# Side-chain swaps in a minibinder against L-threonylcarbamoyladenylate synthase

The starting design was a 65-residue minibinder that laid its fourth strand along L-threonylcarbamoyladenylate synthase from an unclassified Candidatus Cardinium. All structures and binding effects described here were computed, and none were measured.

Target: MTSFVSLTSQTDQALSSAAPWRSAAQYAATLLHKGGIIALPTDTVYGLACLAQNKQALKRLFQIKERANDNPIALCVGTIQEIAKYGKVNLKIIPILGNLLPGPVTLLFEAWPSIDQDGIANSHLVGIRMPNHPFIMQVAQLCNGAIALTSANKSKEPSCLNVQEFKPLWCDLDAVFDGGRLGTIDPMRLGSTILDLSIKASFKIIRNGCALNDVKKTLSIL

Starting design: MSEREKRVREWIRKLYPGAIKVEYEKKGDDIFAKVEIEDGYIYDYIIDKEDGGDYVRLLEERPAN

Predicted structure:
């Protein structure tokens, strides 16, 4: 049975206690640790998430997405410091990480060999997200491990800006966290800009997503 | 202290501005950093010299007791 949880930050019904959705974030983290798959808001589009270290949950997530195992899913981490656990971080690019994250970007790093496995890395690259959305960041900080994060749609279908747009997926999920309509940052459903930081203290823009100009401005300081 | 060591120490301090204690140990080309912060955790880093420069890896995070 899929749980539906409202995350309206501006209604008296939703917030009778301290923001930012503390009880809901704890519930999300509990579900993830039990191998659950949840939908939740990000700074771009709605996402599907599971705990990345749970191989059974990750397999279910790929099945729900109808996604090939050789097309890896990004990892959502709760702090910049955690990136070094999953990917090789060159000292020269560390200054720009605080300017890019949290934000609507996916950063590619060379994966450590222990992380280079099906579903998480592709051709030795791991994708890292820290979405600029308080709910998912709180969930990520409550988890003991990275969250596998992808858009809330089947592969080849459009990404979603509200929970009704992925209603066909609801029965496959353990919970849906409804943050209302997204699209302020990503109204065209472009998704994150993808930036390759694995190139020996250099960079390459792989995908032109939302906030591309802001990303380019940050990179110009290199 | 070398320029490389100064750069590593600068980056660790930037990552952990509120660290209680930071200890460094150099073993050959590798630099080890042990960072204790107020949350009661210790973070162990290695800074490896590889082709393309210096790379940071988080080896362990553990309670300080």
């Amino acid at each position: 049975m899929t749980s539906f949880v409202s995350l309206t930050s501006q209604t008296d019904q939703a917030l009778s206690s301290a923001a930012p959705w503390r009880s809901a974030a704890q519930y999300a983290a509990t579900l993830l640790h039990k191998g659950g798959i949840i939908a939740l808001p990000t700074d771009t589009v709605y996402g599907l998430a599971c705990l990345a270290q749970n191989k059974q949950a990750l397999k279910r997530l790929f099945q729900i997405k109808e996604r090939a195992n050789d097309n890896p899913i990004a990892l959502c981490v709760g702090t910049i410091q955690e990136i070094a656990k999953y990917g090789k971080v060159n000292l020269k690019i560390i200054p720009i990480l605080g300017n890019l994250l949290p934000g609507p970007v996916t950063l590619l790093f060379e994966a450590w060999p222990s992380i280079d496995q099906d579903g998480i890395a592709n051709s030795h690259l791991v994708g890292i997200r820290m979405p600029n959305h308080p709910f998912i960041m709180q969930v990520a900080q409550l988890c003991n491990g990275a969250i596998a994060l992808t858009s809330a749609n089947k592969s080849k279908e459009p990404s979603c800006l509200n929970v009704q747009e992925f209603k066909p997926l609801w029965c496959d999920l353990d919970a849906v966290f409804d943050g209302g309509r997204l699209g302020t940052i990503d109204p065209m459903r472009l998704g994150s800009t993808i930036l390759d930081l694995s190139i020996k203290a250099s960079f390459k823009i792989i995908r032109n997503g939302c906030a591309l100009n802001d990303v380019k401005k940050t990179l110009s300081i290199l | 202290m070398s320029e490389r060591e100064k750069r590593v120490r600068e980056w660790i301090r930037k990552l952990y501005p509120g660290a209680i204690k930071v200890e460094y140990e150099k073993k050959g080309d590798d630099i080890f950093a042990k960072v204790e912060i107020e949350d009661g955790y210790i973070y162990d880093y290695i800074i490896d010299k590889e082709d393309g420069g210096d790379y940071v890896r988080l080896l362990e995070e553990r309670p300080a007791n």

Throughout, residues numbered up to 65 are the binder's, and those from 80 upward are the target's. Binder D54, V56 and L58 made backbone hydrogen bonds with target L91, V89 and A84, respectively. Y55 lay across K88, V89 and N90, and R57 rested against W112. From the binder's first helix and the following loop, W11 met L91, I94 and P95, while L15 and Y16 met Q81. Salt bridges joined E50 to K88 and E61 to K85. Each variant was built on, and compared with, the best design so far, called the reference.

1. The G53Y and R57F variant was predicted to leave the binder about as able to bind. Y53 reached N90, K200 and A201, and F57 took over arginine's contact with W112. G52 and Y55 lost their hydrogen bonds to N90, perhaps offsetting the added packing.

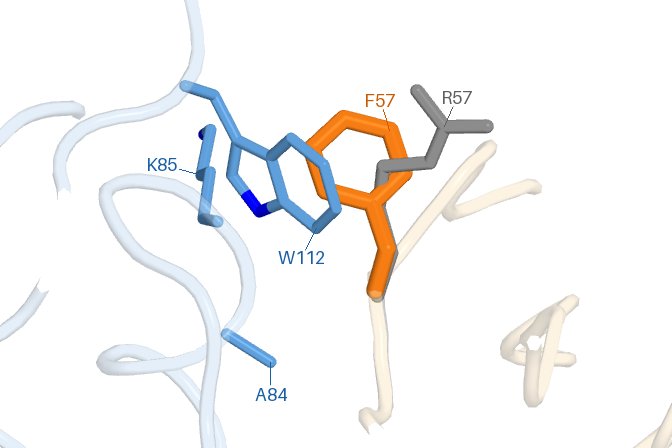
R57F beside target A84, K85 and W112, with the old side chain gray, the new one orange and target residues blue. Throughout, dashed lines are the polar contacts of just the one model drawn; a bond that most other predictions lack is treated as absent in the text.

2. Under L15I and E50L, modelled binding was essentially unaffected. Isoleucine still touched Q81 but lost the backbone hydrogen bond to it. L50, in the third strand, gave up the K88 salt bridge, suggesting that this pairing was dispensable.

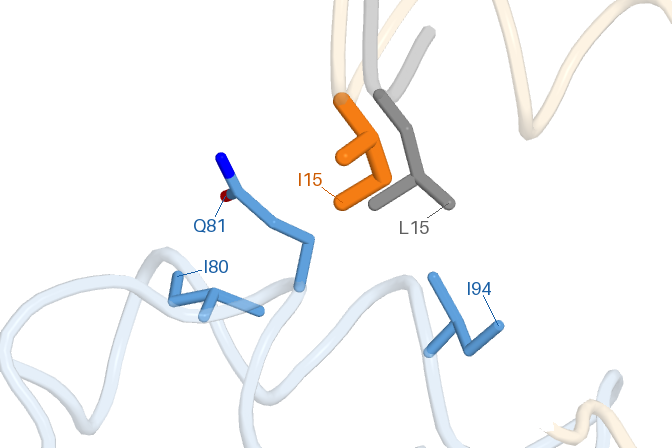
L15I near target I80, Q81 and I94.

3. With D48F and G53E, the prediction was far better binding. In the third strand, F48 settled against W112, which aspartate had only grazed. E53 hydrogen-bonded to N90, formed a salt bridge with K92 and lay against K200. An aromatic ring suits tryptophan and an acid suits lysines, so either swap could have helped. Both entered the reference.

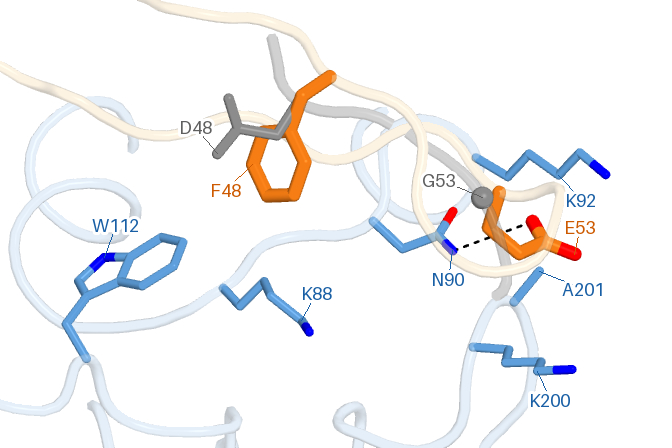
G53E and D48F among target K88, N90, K92, W112 and K200.

4. The R57L and E61S variant was expected to be less able to bind. Leucine kept the W112 contact, but the short, neutral serine could not replace the K85 salt bridge. That loss may have mattered, as may a new close approach between the like charges of binder E50 and target E110.

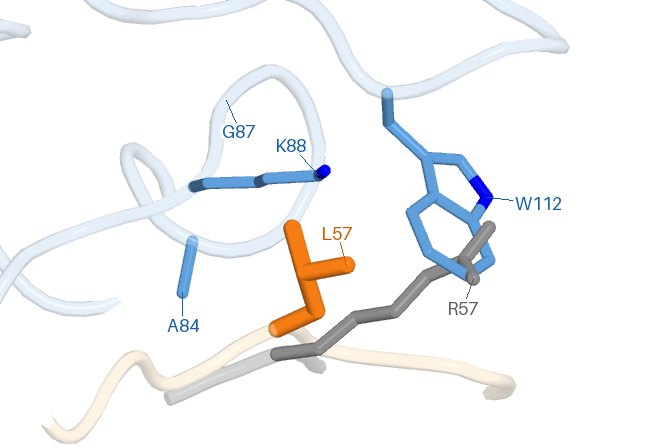
R57L near target A84, G87, K88 and W112.

5. Under L15F and F32Y, computed binding hardly changed. F15 extended leucine's contact with Q81 to I80 and I94, while position 32, in the second strand, stayed off the interface. V56 slipped away from V89, possibly cancelling any gain.

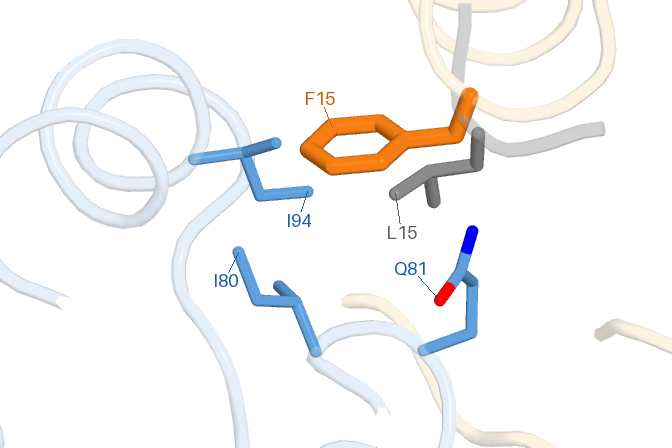
L15F beside target I80, Q81 and I94.

6. For F48V and E50S, the prediction was about the same binding. The smaller valine scarcely reached W112, and serine dropped the K88 salt bridge. This suggested that the ring at 48 was not essential to the gain in variant 3.

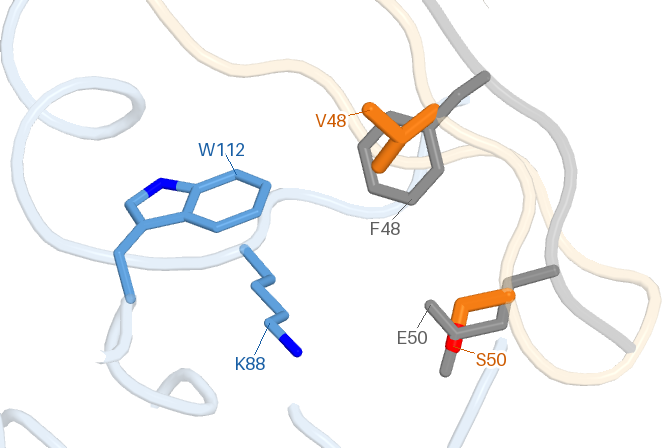
F48V and E50S near target K88 and W112.

7. The Y55F and E61W variant was predicted to bind less well. F55 retained tyrosine's packing, whereas W61 lay against K85 without pairing with its charge. As in variant 4, the lost salt bridge was a plausible cost, although Y45 gained a hydrogen bond to the Q81 backbone.

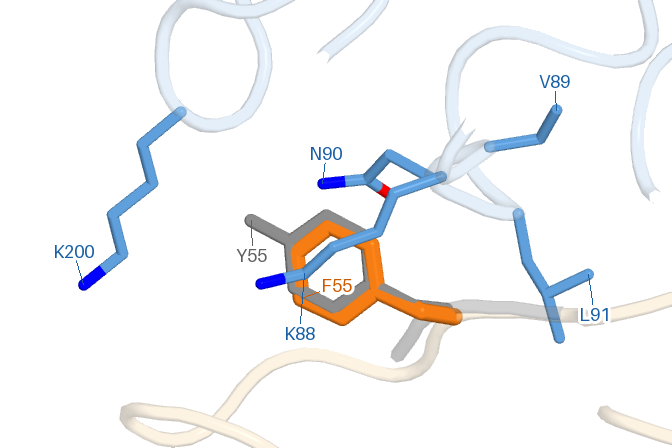
Y55F beside target K88, V89, N90, L91 and K200.

8. Under W11F and L15Y, modelled binding was better. Within the helix, position 11 traded contact with L91 for I94, and Y15 covered I80 as well as Q81, though without leucine's backbone hydrogen bond. Shrinking one side chain while enlarging the other may have improved the fit to this largely hydrophobic patch. Both swaps were carried forward.

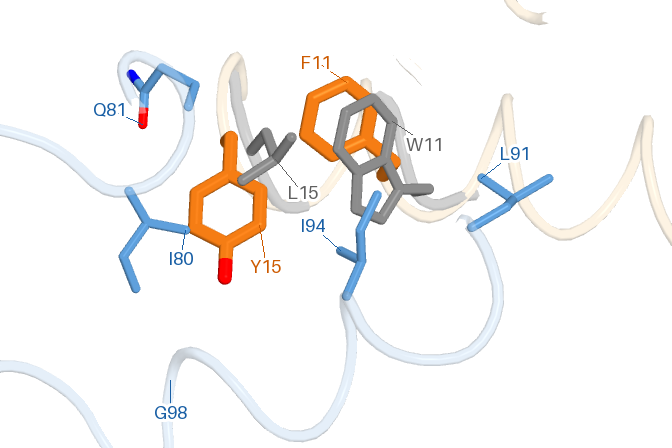
L15Y and W11F near target I80, Q81, L91 and I94.

9. With Y15L and E53D, the prediction was worse binding. Leucine lost I80, and the shorter aspartate kept its bonds to N90 and K92 but no longer reached K200. Reduced packing at either site could have been responsible.

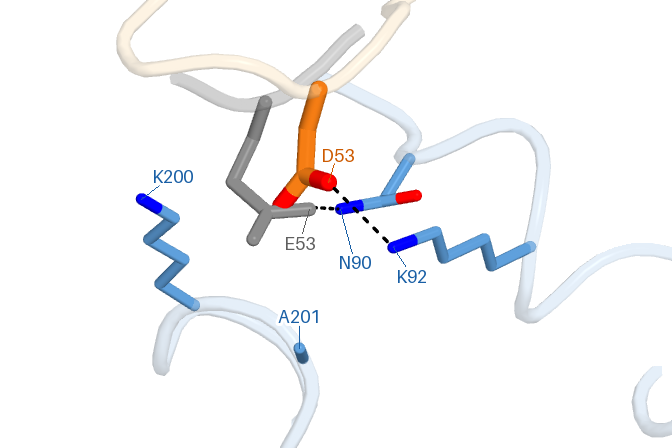
E53D among target N90, K92, K200 and A201.

10. The S2T, Y15F and F32Y variant was expected to bind less well. Positions 2 and 32 made no lasting target contact. F15 added contact with I94 and a backbone hydrogen bond to Q81, while F48 lost contact with K88. These changes did not clearly explain the decline.

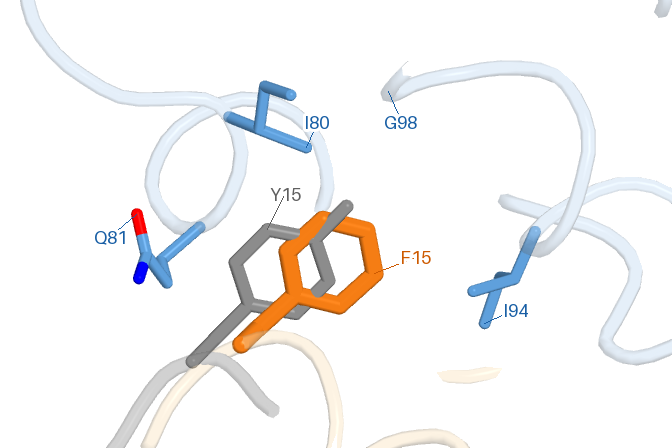
Y15F beside target I80, Q81, I94 and G98.

11. Under F11A, Y16V and E61K, computed binding improved. A11 touched L91 in place of I94, V16 stayed against Q81, and the charge reversal at 61 moved its salt bridge from K85 to E82. Y15 gained hydrogen bonds to the backbones of I80, Q81 and A84, perhaps because smaller neighbours let it settle deeper. All three swaps joined the reference.

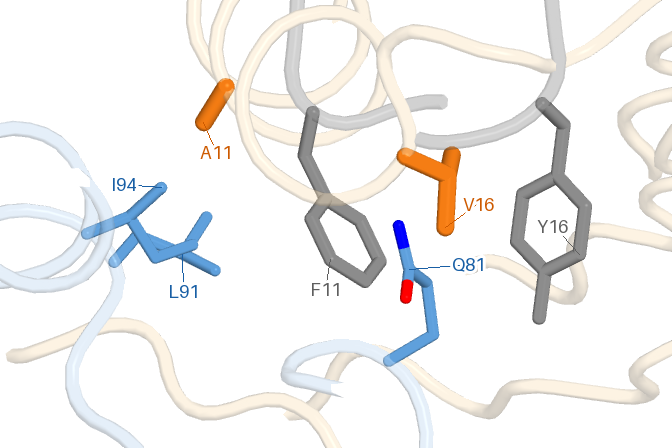
F11A and Y16V near target Q81, L91 and I94.

12. For K14M and Y15F, the prediction was little change in binding. Lacking a hydroxyl, F15 lost tyrosine's hydrogen bonds but kept its packing. In the same helix, M14 met P95, whereas lysine had only brushed I94. Either that contact compensated, or the hydrogen bonds contributed little.

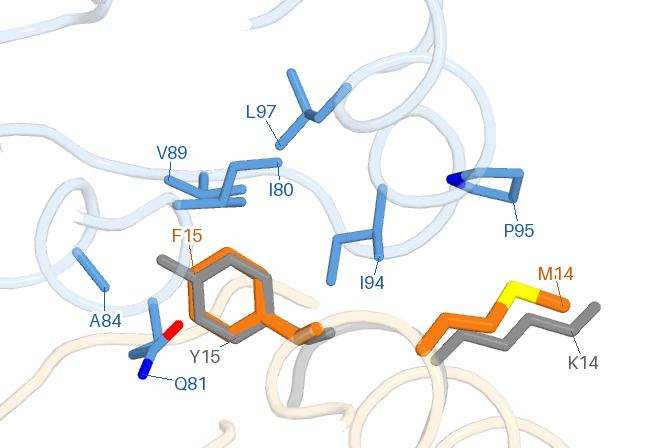
Y15F and K14M among target I80, Q81, A84, I94, P95 and L97.

13. The Y15T and L58V variant was predicted to be less able to bind. V58 preserved leucine's contacts with A84 and K85. The small T15 lost tyrosine's hydrogen bonds and its reach to A84, I94 and L97, making it the likelier cause.

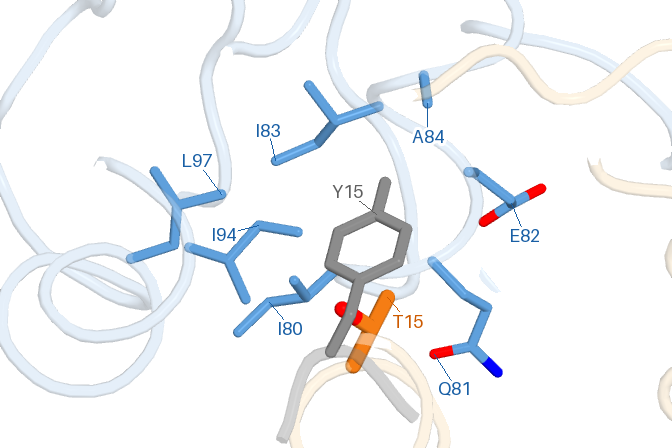
Y15T near target I80, Q81, A84, I94 and L97.

14. Under S2T and I20T, modelled binding was about the same. Position 2, near the amino terminus, and position 20, in the first strand, had no stable target contact before or after.

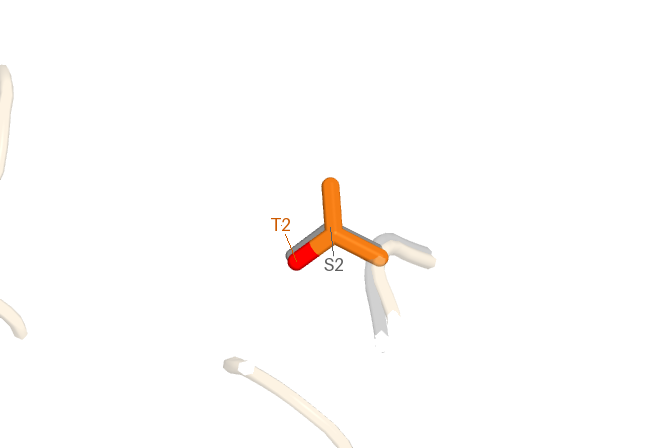
S2T, with no target residue close enough to be drawn.

15. With K14V, Y45N and L58W, the prediction was weaker binding. V14 gained packing against I94, and W58 spread onto Q81 and E82. However, N45 lost tyrosine's hydrogen bond to the Q81 backbone, I37 left Q81, and K61 lost its bridge to E82. The bulky tryptophan may have displaced useful neighbours.

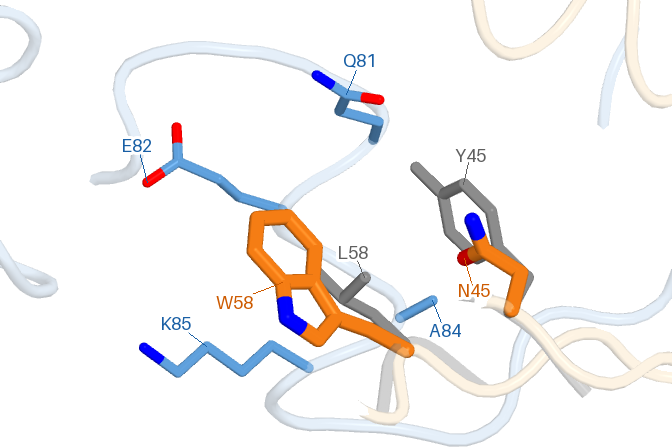
L58W and Y45N beside target Q81, E82, A84 and K85.

16. The E50Y and D51Q variant was expected to bind less well. Y50 replaced the K88 salt bridge and the repulsion from E110 with hydrogen bonds and packing to both, while loop position 51 still only skimmed K200. Elsewhere, E53 lost its bridge to K92. Removing two acids near these lysines may have outweighed the local gains.

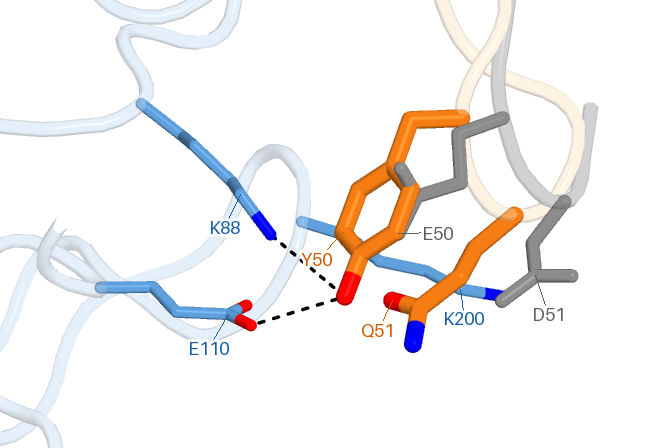
E50Y and D51Q near target K88, E110 and K200.

17. Under Y15L and D54M, computed binding was roughly unchanged. L15 lost tyrosine's hydrogen bonds and its contacts with A84 and L97, while M54 kept the backbone pairing with L91. New packing of K14 against P95 and I47 against L91 may have made up the difference.

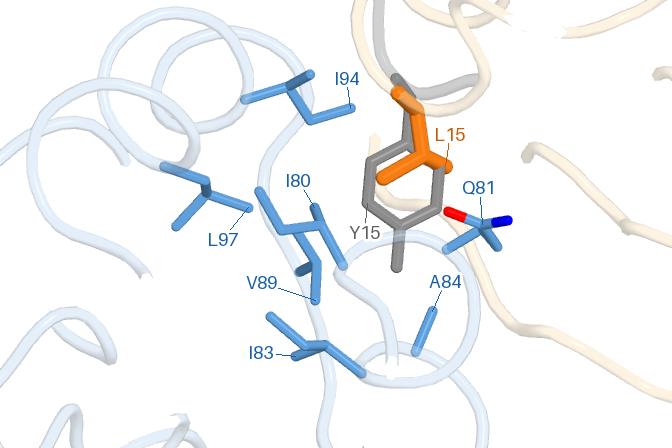
Y15L among target I80, Q81, A84, I94 and L97.

The best design overall was variant 11, predicted to bind far better than the start and with a confidently modelled interface. Relative to the start, it carried W11A, L15Y, Y16V, D48F, G53E and E61K.

Final design: MSEREKRVREAIRKYVPGAIKVEYEKKGDDIFAKVEIEDGYIYDYIIFKEDGEDYVRLLEKRPAN

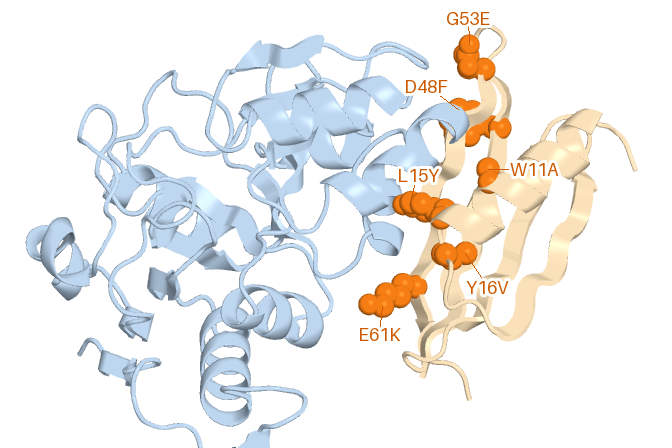
The final complex, with the target pale blue, the binder pale orange and side chains that differ from the start as orange spheres.

The predictions favored a binder whose positions 54, 56 and 58 paired with the target's backbone, with an aromatic ring at 55 lying across K88 to N90. Long, charged side chains suited both ends of that strand: glutamate at 53 for N90, K92 and K200, and a residue at 61 able to bridge to E82 or K85. In the helix, the favored arrangement was tyrosine at 15, reaching I80, Q81, A84, I94 and L97, with small neighbours at 11 and 16. Phenylalanine or leucine at 15 matched tyrosine only alongside a swap to methionine elsewhere. Position 48, beside W112, accepted either phenylalanine or valine.

The predictions argued against threonine at 15, an uncharged residue at 61, a shorter acid at 53, removing the acids at 50 and 51 together, and combining tryptophan at 58 with the loss of Y45. Because every variant bundled several swaps, each single-position preference remained an inference.